# Side-chain chemistry of a minibinder against a Fido domain-containing protein

This site posed a problem of mixed chemistry: a binder had to cover leucine, isoleucine and methionine side chains while accommodating the carboxylates and amides beside them. The target was a Fido domain-containing protein from Bacteria candidate phyla, and the binder was a helical 70-residue miniprotein. Nothing was made or assayed; all structures and binding outcomes were computed.

Target sequence: MSSQTLFLTLEQILTIHTDQIERYGGSHGLRDLGLLESAVYRPGSTFAGEDLYSSIFDKAAALVHSLLLNHPFVDGNKRTAVASMILFLEMNDQNFISAEKEIIEFALWVENKKPSVGKIAQWIKKYSARLKF

Starting binder: MAERIERLKKLLEAELPEKMARFALNSGRRFADEAAKNGKTLQEFIDDFGGFMKFVFPPPLVEQIKEALQ

Predicted starting complex, target first:
Amino acid sequence: MSSQTLFLTLEQILTIHTDQIERYGGSHGLRDLGLLESAVYRPGSTFAGEDLYSSIFDKAAALVHSLLLNHPFVDGNKRTAVASMILFLEMNDQNFISAEKEIIEFALWVENKKPSVGKIAQWIKKYSARLKF
Amino acid sequence: MAERIERLKKLLEAELPEKMARFALNSGRRFADEAAKNGKTLQEFIDDFGGFMKFVFPPPLVEQIKEALQ
């Protein structure tokens, strides 16, 4: 039984960003590749052979937190972070359902209040339901 | 619709590792349910779902997915 997490690749997140700019406007551009790579690889980080972010929700939180705060793109960082988080959750058997207003407030909360990854994970879990097979 | 989803399932299971196939199939079911709820045409469903699959899969597979749903 595979418990292996499916992680988003750098190229997948770049594709999401391009789509968000093309759909909703703003300037294309990657401000800092290193900051993007850091955010992309954070969810899979280990320490002493153990996952630093153990649950799917912890991993999703690490991803969205890093994309929002590292701010790697010229524009569209908020939209890209949220879209990437949602795709990650769905790839890992979670159905994420939240109203647009709540998602906007969430992104602003993370950027402005800089809550812990644990608090972000609790929020994400609240709006997620496990898909049945 | 059920026959289309079964064709999709067979394609995905043949082309992808189990977890990726499960993801794509569940997504397809979700898009189909949403299309039915919102009165979307079959083509609108296929275009919406195919557009989502483009984030994850290479173009040749996305085209196979769309064809399976015709």

On the binder's second helix, K19 and M20 lay against target L6, while F23 rested on target L87, E90 and M91. Binder R22 and R30 formed salt bridges with target D93 and E90, respectively, and N26 met target L131 and F133. From the third helix, F52 and V56 reached target L87, and F55 covered target T15, I16 and D19. Each variant was made from, and compared with, the best design so far, called the parent. Mutations always refer to the binder.

## 1. K19→N

For the K19→N variant, predicted binding persisted essentially unchanged. Like lysine, asparagine hydrogen-bonded to the backbone of target Q4 and leaned on target L6. It lost the packing and hydrogen bond with target N92, which suggested that these were dispensable. The starting design remained the parent.

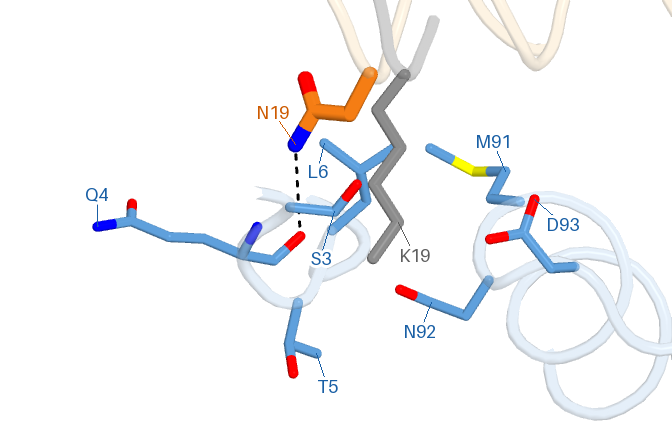
K19→N, with the old side chain in gray, the new one in orange and target residues including Q4, L6 and N92 in blue. Dashes in these pictures mark polar contacts in a single prediction; the description keeps to bonds found in a majority of the models.

## 2. M20→Q

The binder was changed by M20→Q, and a large enhancement of predicted binding followed. Glutamine sat against target L6 much as methionine had, while binder V56 gained contact with target M91. A polar amide may have suited this spot beside a target loop, but the contacts did not explain the size of the gain. This variant became the parent.

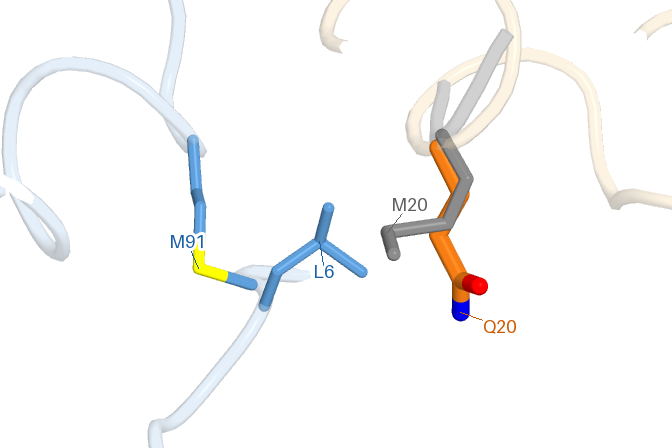
M20→Q beside target L6 and M91.

## 3. R22→M + V56→E

Against the parent, R22→M + V56→E was predicted to lose heavily on binding. No reliable bound arrangement emerged. In the parent, R22 paired with target D93 and lay on F133, while V56 contacted target L87 and M91 and made a backbone hydrogen bond to Q12. Removing a salt bridge or putting a carboxylate against nonpolar surface could each have been costly, but their effects were not separated.

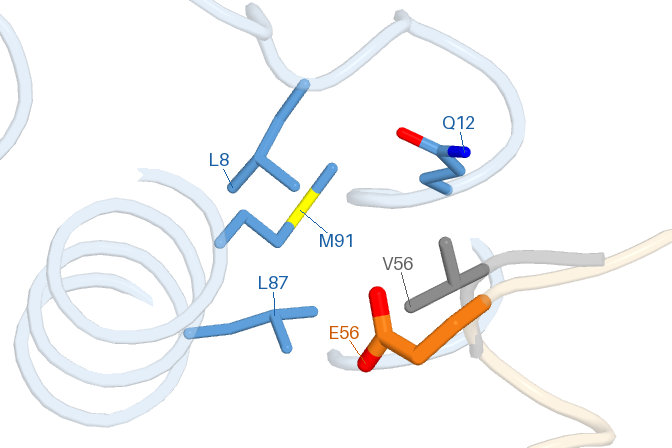
V56→E laid onto the parent's pose, near target Q12, L87 and M91.

## 4. F55→K

With F55→K in place, the target was predicted to be engaged worse than by the parent. Lysine formed a salt bridge with target D19 but gave up the ring's contacts with target T15 and I16. An exposed ion pair competes with water, and this one apparently did not repay the lost packing.

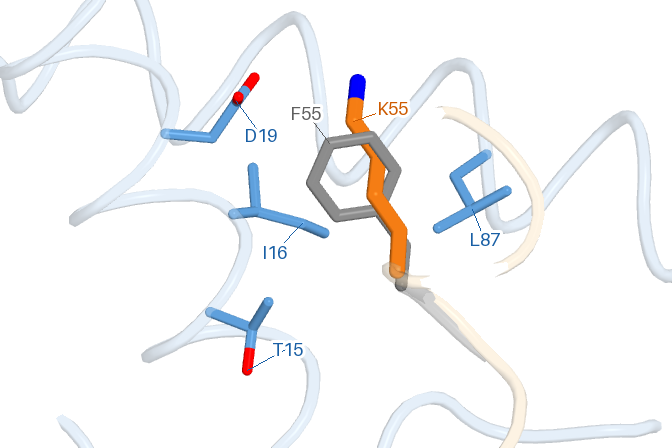
F55→K beside target T15, I16 and D19.

## 5. K19→H + R22→Y

Judged against the parent, K19→H + R22→Y conferred greatly diminished predicted binding. The binder could not be placed with confidence. Rings had replaced two flexible, positively charged side chains that supplied hydrogen bonds to target Q4 and N92 and the salt bridge to target D93. Shape or lost charge, at either position, could have been responsible.

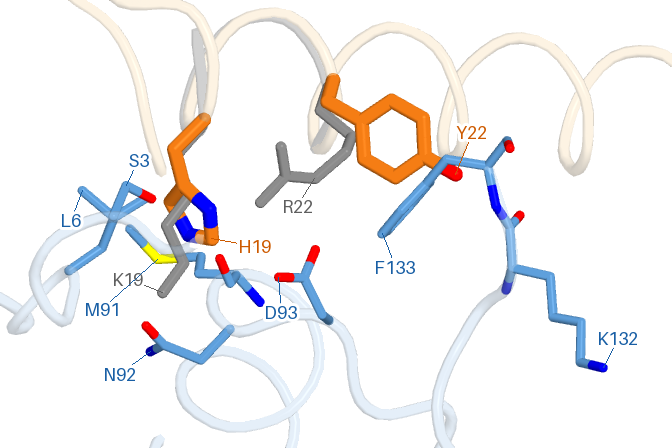
K19→H + R22→Y laid onto the parent's pose, near target L6, N92, D93 and F133.

## 6. F55→V + V56→E

For the F55→V + V56→E variant, computed binding deteriorated sharply, and the modelled complex was unreliable. The pair shortened the side chain covering target T15, I16 and D19 and introduced a charge where valine had met target L87 and M91. Both variants containing V56→E fared badly, which cast suspicion on it without isolating it.

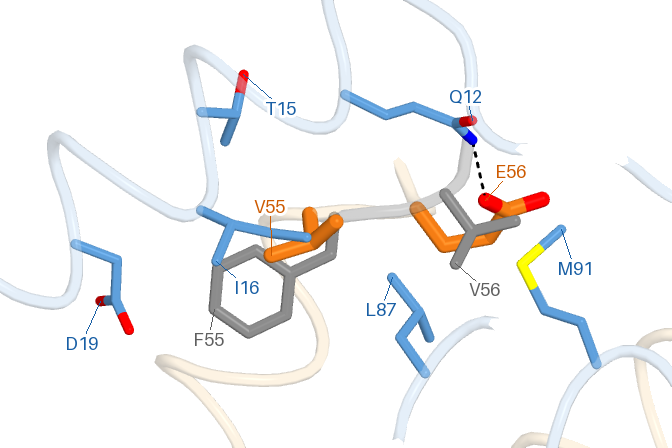
F55→V + V56→E with target Q12, I16, D19, L87 and M91.

## 7. K19→L + R22→V

The mutations K19→L + R22→V were followed by severe impairment of predicted binding. No dependable binding mode was found. Neither aliphatic side chain could reproduce the parent's polar links to target Q4, N92 and D93, so added hydrophobicity seemed a poor exchange along these loops. The share of each mutation remained unknown.

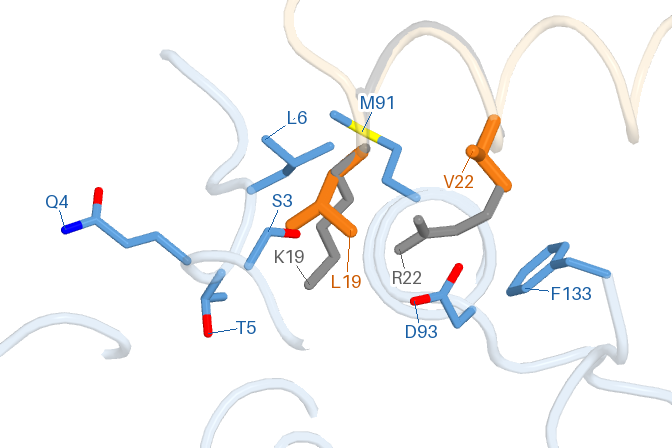
K19→L + R22→V laid onto the parent's pose, near target Q4, L6, D93 and F133.

## 8. F23→L

Against the parent, F23→L lost by a wide margin on predicted binding. Phenylalanine had spanned target L87, E90 and M91, whereas with leucine the binder's placement became uncertain. Since leucine is also hydrophobic, the result suggested a need for the ring's size or flat face.

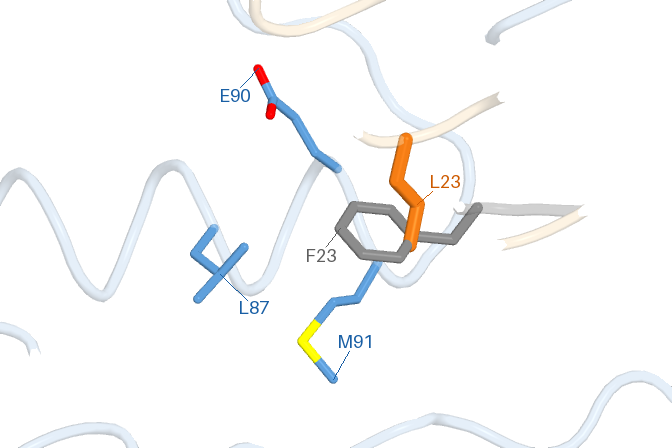
F23→L facing target L87, E90 and M91.

## 9. F52→M

With F52→M in place, modelled engagement of the target was about as good as the parent's. Phenylalanine had rested on target L87, while methionine only grazed target L87 and E90. The ring's packing here therefore seemed to contribute little. The parent kept F52.

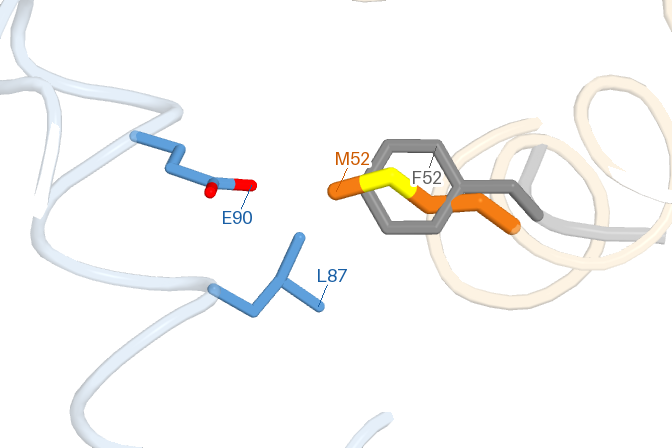
F52→M beside target L87 and E90.

## 10. F23→V

Judged against the parent, F23→V conferred far weaker predicted binding. There was no trustworthy complex to inspect. Short, branched valine probably could not cover target L87, E90 and M91 as the ring had, consistent with the leucine result.

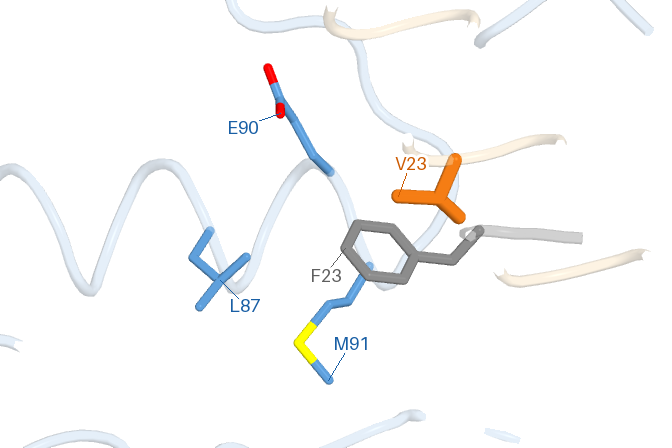
F23→V facing target L87, E90 and M91.

## 11. N26→R + P59→K

For the N26→R + P59→K variant, binding was expected to stay about the same. In the parent, N26 touched target F133. Arginine instead hydrogen-bonded to the backbone of target E90, formed a salt bridge with D93 and lay against L131. Position 59, on the binder's fourth helix, made no consistent target contact as either proline or lysine. The new contacts did not account for the tie, and the pair was not carried forward.

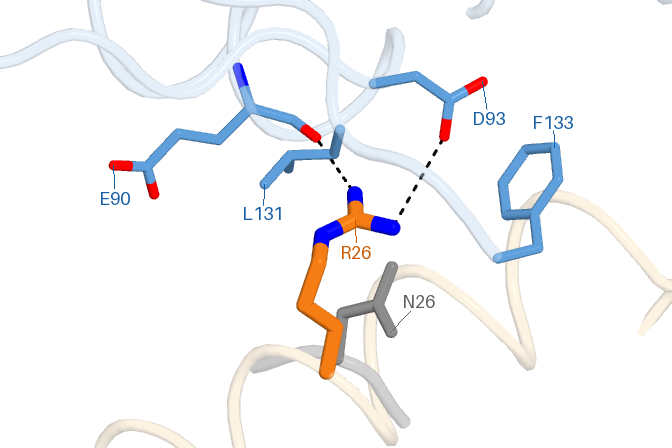
N26→R among target E90, D93, L131 and F133.

## 12. K19→Y

The binder was changed by K19→Y, and predicted binding was greatly impaired. No well-defined complex remained. Lysine had fitted among target S3, L6 and N92 while hydrogen-bonding to the Q4 backbone. Because asparagine had been tolerated, lost charge was an unlikely explanation; the bulky ring may have crowded the loop or missed that hydrogen bond.

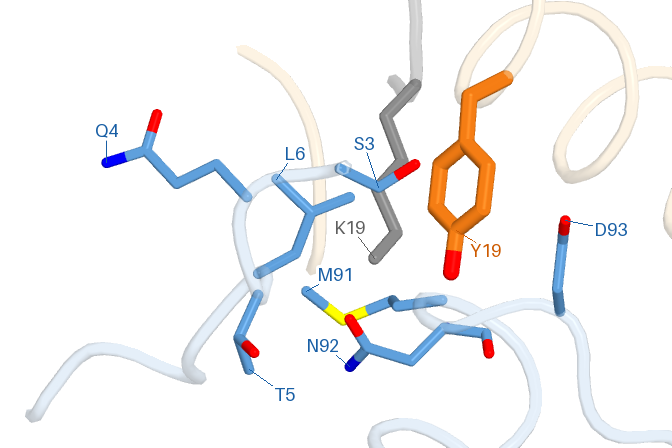
K19→Y near target S3, Q4, L6 and N92.

## 13. N26→R

Against the parent, N26→R alone won on predicted binding. Arginine again exchanged contact with target F133 for a hydrogen bond to the E90 backbone, a salt bridge with D93 and packing against L131. Its longer reach plausibly helped. The earlier tie now suggested that P59→K had offset a gain, for reasons the contacts did not reveal. R26 joined Q20 in the new parent.

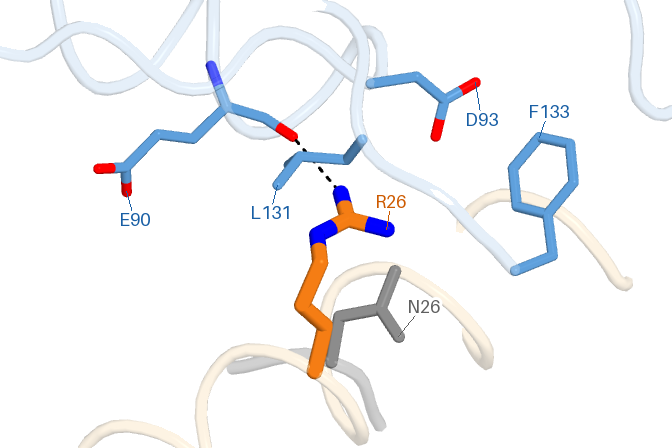
N26→R with target E90, D93, L131 and F133.

## 14. F55→Q

With F55→Q in place, the target was predicted to be engaged about as well as by the parent. Glutamine lost the ring's packing against target T15 and D19, but kept I16 and hydrogen-bonded to D19. That combination apparently compensated, whereas lysine had reached D19 at the expense of I16. The parent was unchanged.

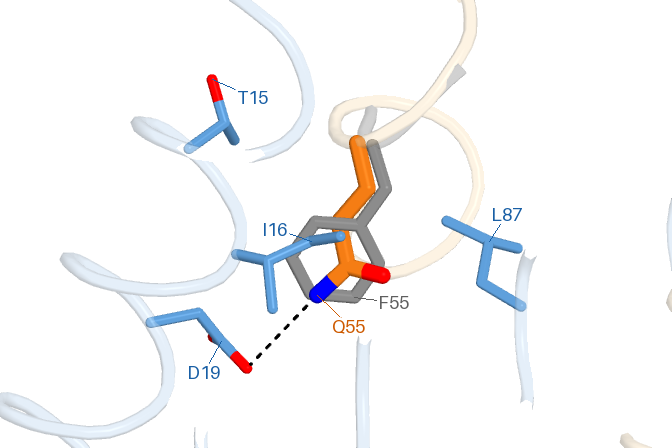
F55→Q beside target T15, I16 and D19.

## 15. F23→Q + F55→Y

Judged against the parent, F23→Q + F55→Y conferred much poorer computed binding. The bound geometry was too uncertain to assign contacts. Losing the ring over target L87, E90 and M91 was the likelier cause, given the other mutations at binder position 23, although this variant could not separate it from the tyrosine's effect.

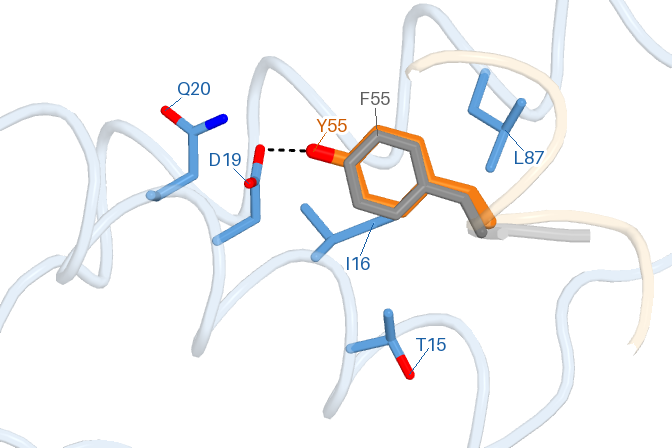
F55→Y near target I16, D19, Q20 and L87.

## 16. F52→Y + F55→Y

For the F52→Y + F55→Y variant, predicted binding improved. Binder Y52 retained contact with target L87 and added a hydrogen bond to E90. Binder Y55 kept target I16 and D19, traded T15 for L87, and hydrogen-bonded to D19 and Q20. Tyrosine seemed suited to this mixed surface, offering a ring for packing and a hydroxyl for the polar neighbors. Neither mutation could be credited alone, and both entered the parent.

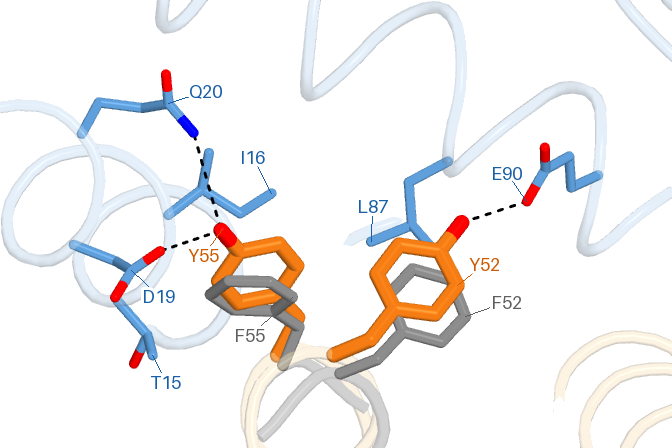
F52→Y + F55→Y with target I16, D19, Q20, L87 and E90.

## 17. Y55→V

The mutation Y55→V impaired predicted binding. Valine touched target T15 and I16 but lost the tyrosine's packing against D19 and L87 and its hydrogen bonds to D19 and Q20. A small nonpolar contact was apparently no substitute, and Y55 stayed.

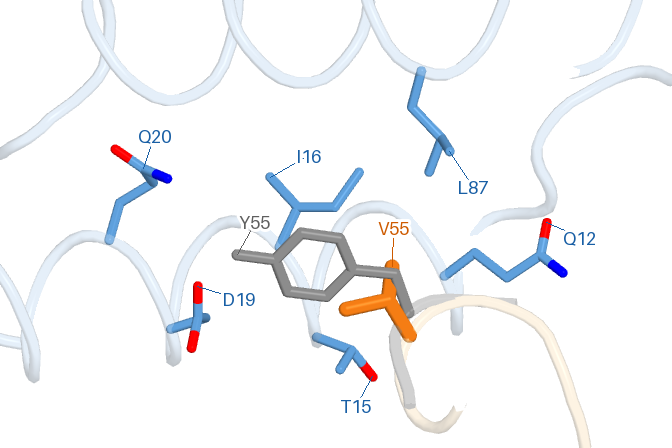
Y55→V beside target T15, I16, D19 and Q20.

## 18. R26→W

Against the parent, R26→W was predicted to win on binding. Tryptophan gave up the salt bridge with target D93 and the hydrogen bond to the E90 backbone, and instead lay across target E90, N95 and L131. Broad packing by the indole appeared to be worth more than arginine's polar links, so both gains at this position may have reflected greater surface coverage. W26 was carried forward.

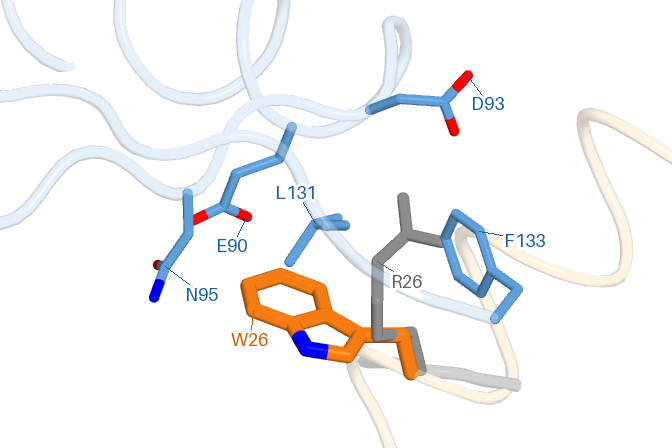
R26→W among target E90, D93, N95 and L131.

## The best design and what the target wants

The best design was variant 18, carrying M20→Q + N26→W + F52→Y + F55→Y relative to the start. It ranked far above the start in predicted binding, and its interface was modelled with confidence.

Final binder: MAERIERLKKLLEAELPEKQARFALWSGRRFADEAAKNGKTLQEFIDDFGGYMKYVFPPPLVEQIKEALQ

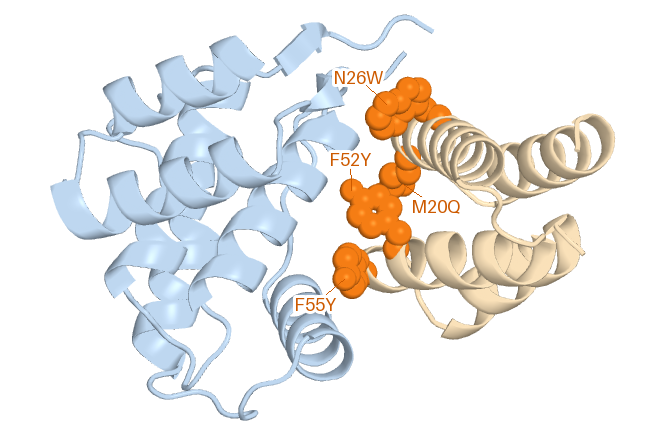
The whole final complex, with the target in pale blue, the binder in pale orange and the side chains that differ from the start as orange spheres.

The predictions favored a nonpolar center over target L87 and M91, supplied by binder F23 and V56. Around it they preferred large side chains with some polarity: tryptophan at position 26, reaching target N95 and L131, and tyrosines together at 52 and 55, hydrogen-bonding to target E90, D19 and Q20. Position 52 also tolerated methionine, while position 55 did best with side chains that reached both target I16 and D19.

Along the target's loops, the predictions favored glutamine over methionine at binder position 20 and a slender hydrogen-bond donor, lysine or asparagine, at 19. Binder R22 and R30 retained their salt bridges to target D93 and E90, though R22 was never changed alone and R30 was never varied.

The choices to avoid, by these predictions, were smaller aliphatic residues at position 23, tyrosine at 19, and lysine or valine at 55. Glutamate at 56 and replacement of R22 also looked unfavorable, on the weaker evidence of paired mutations.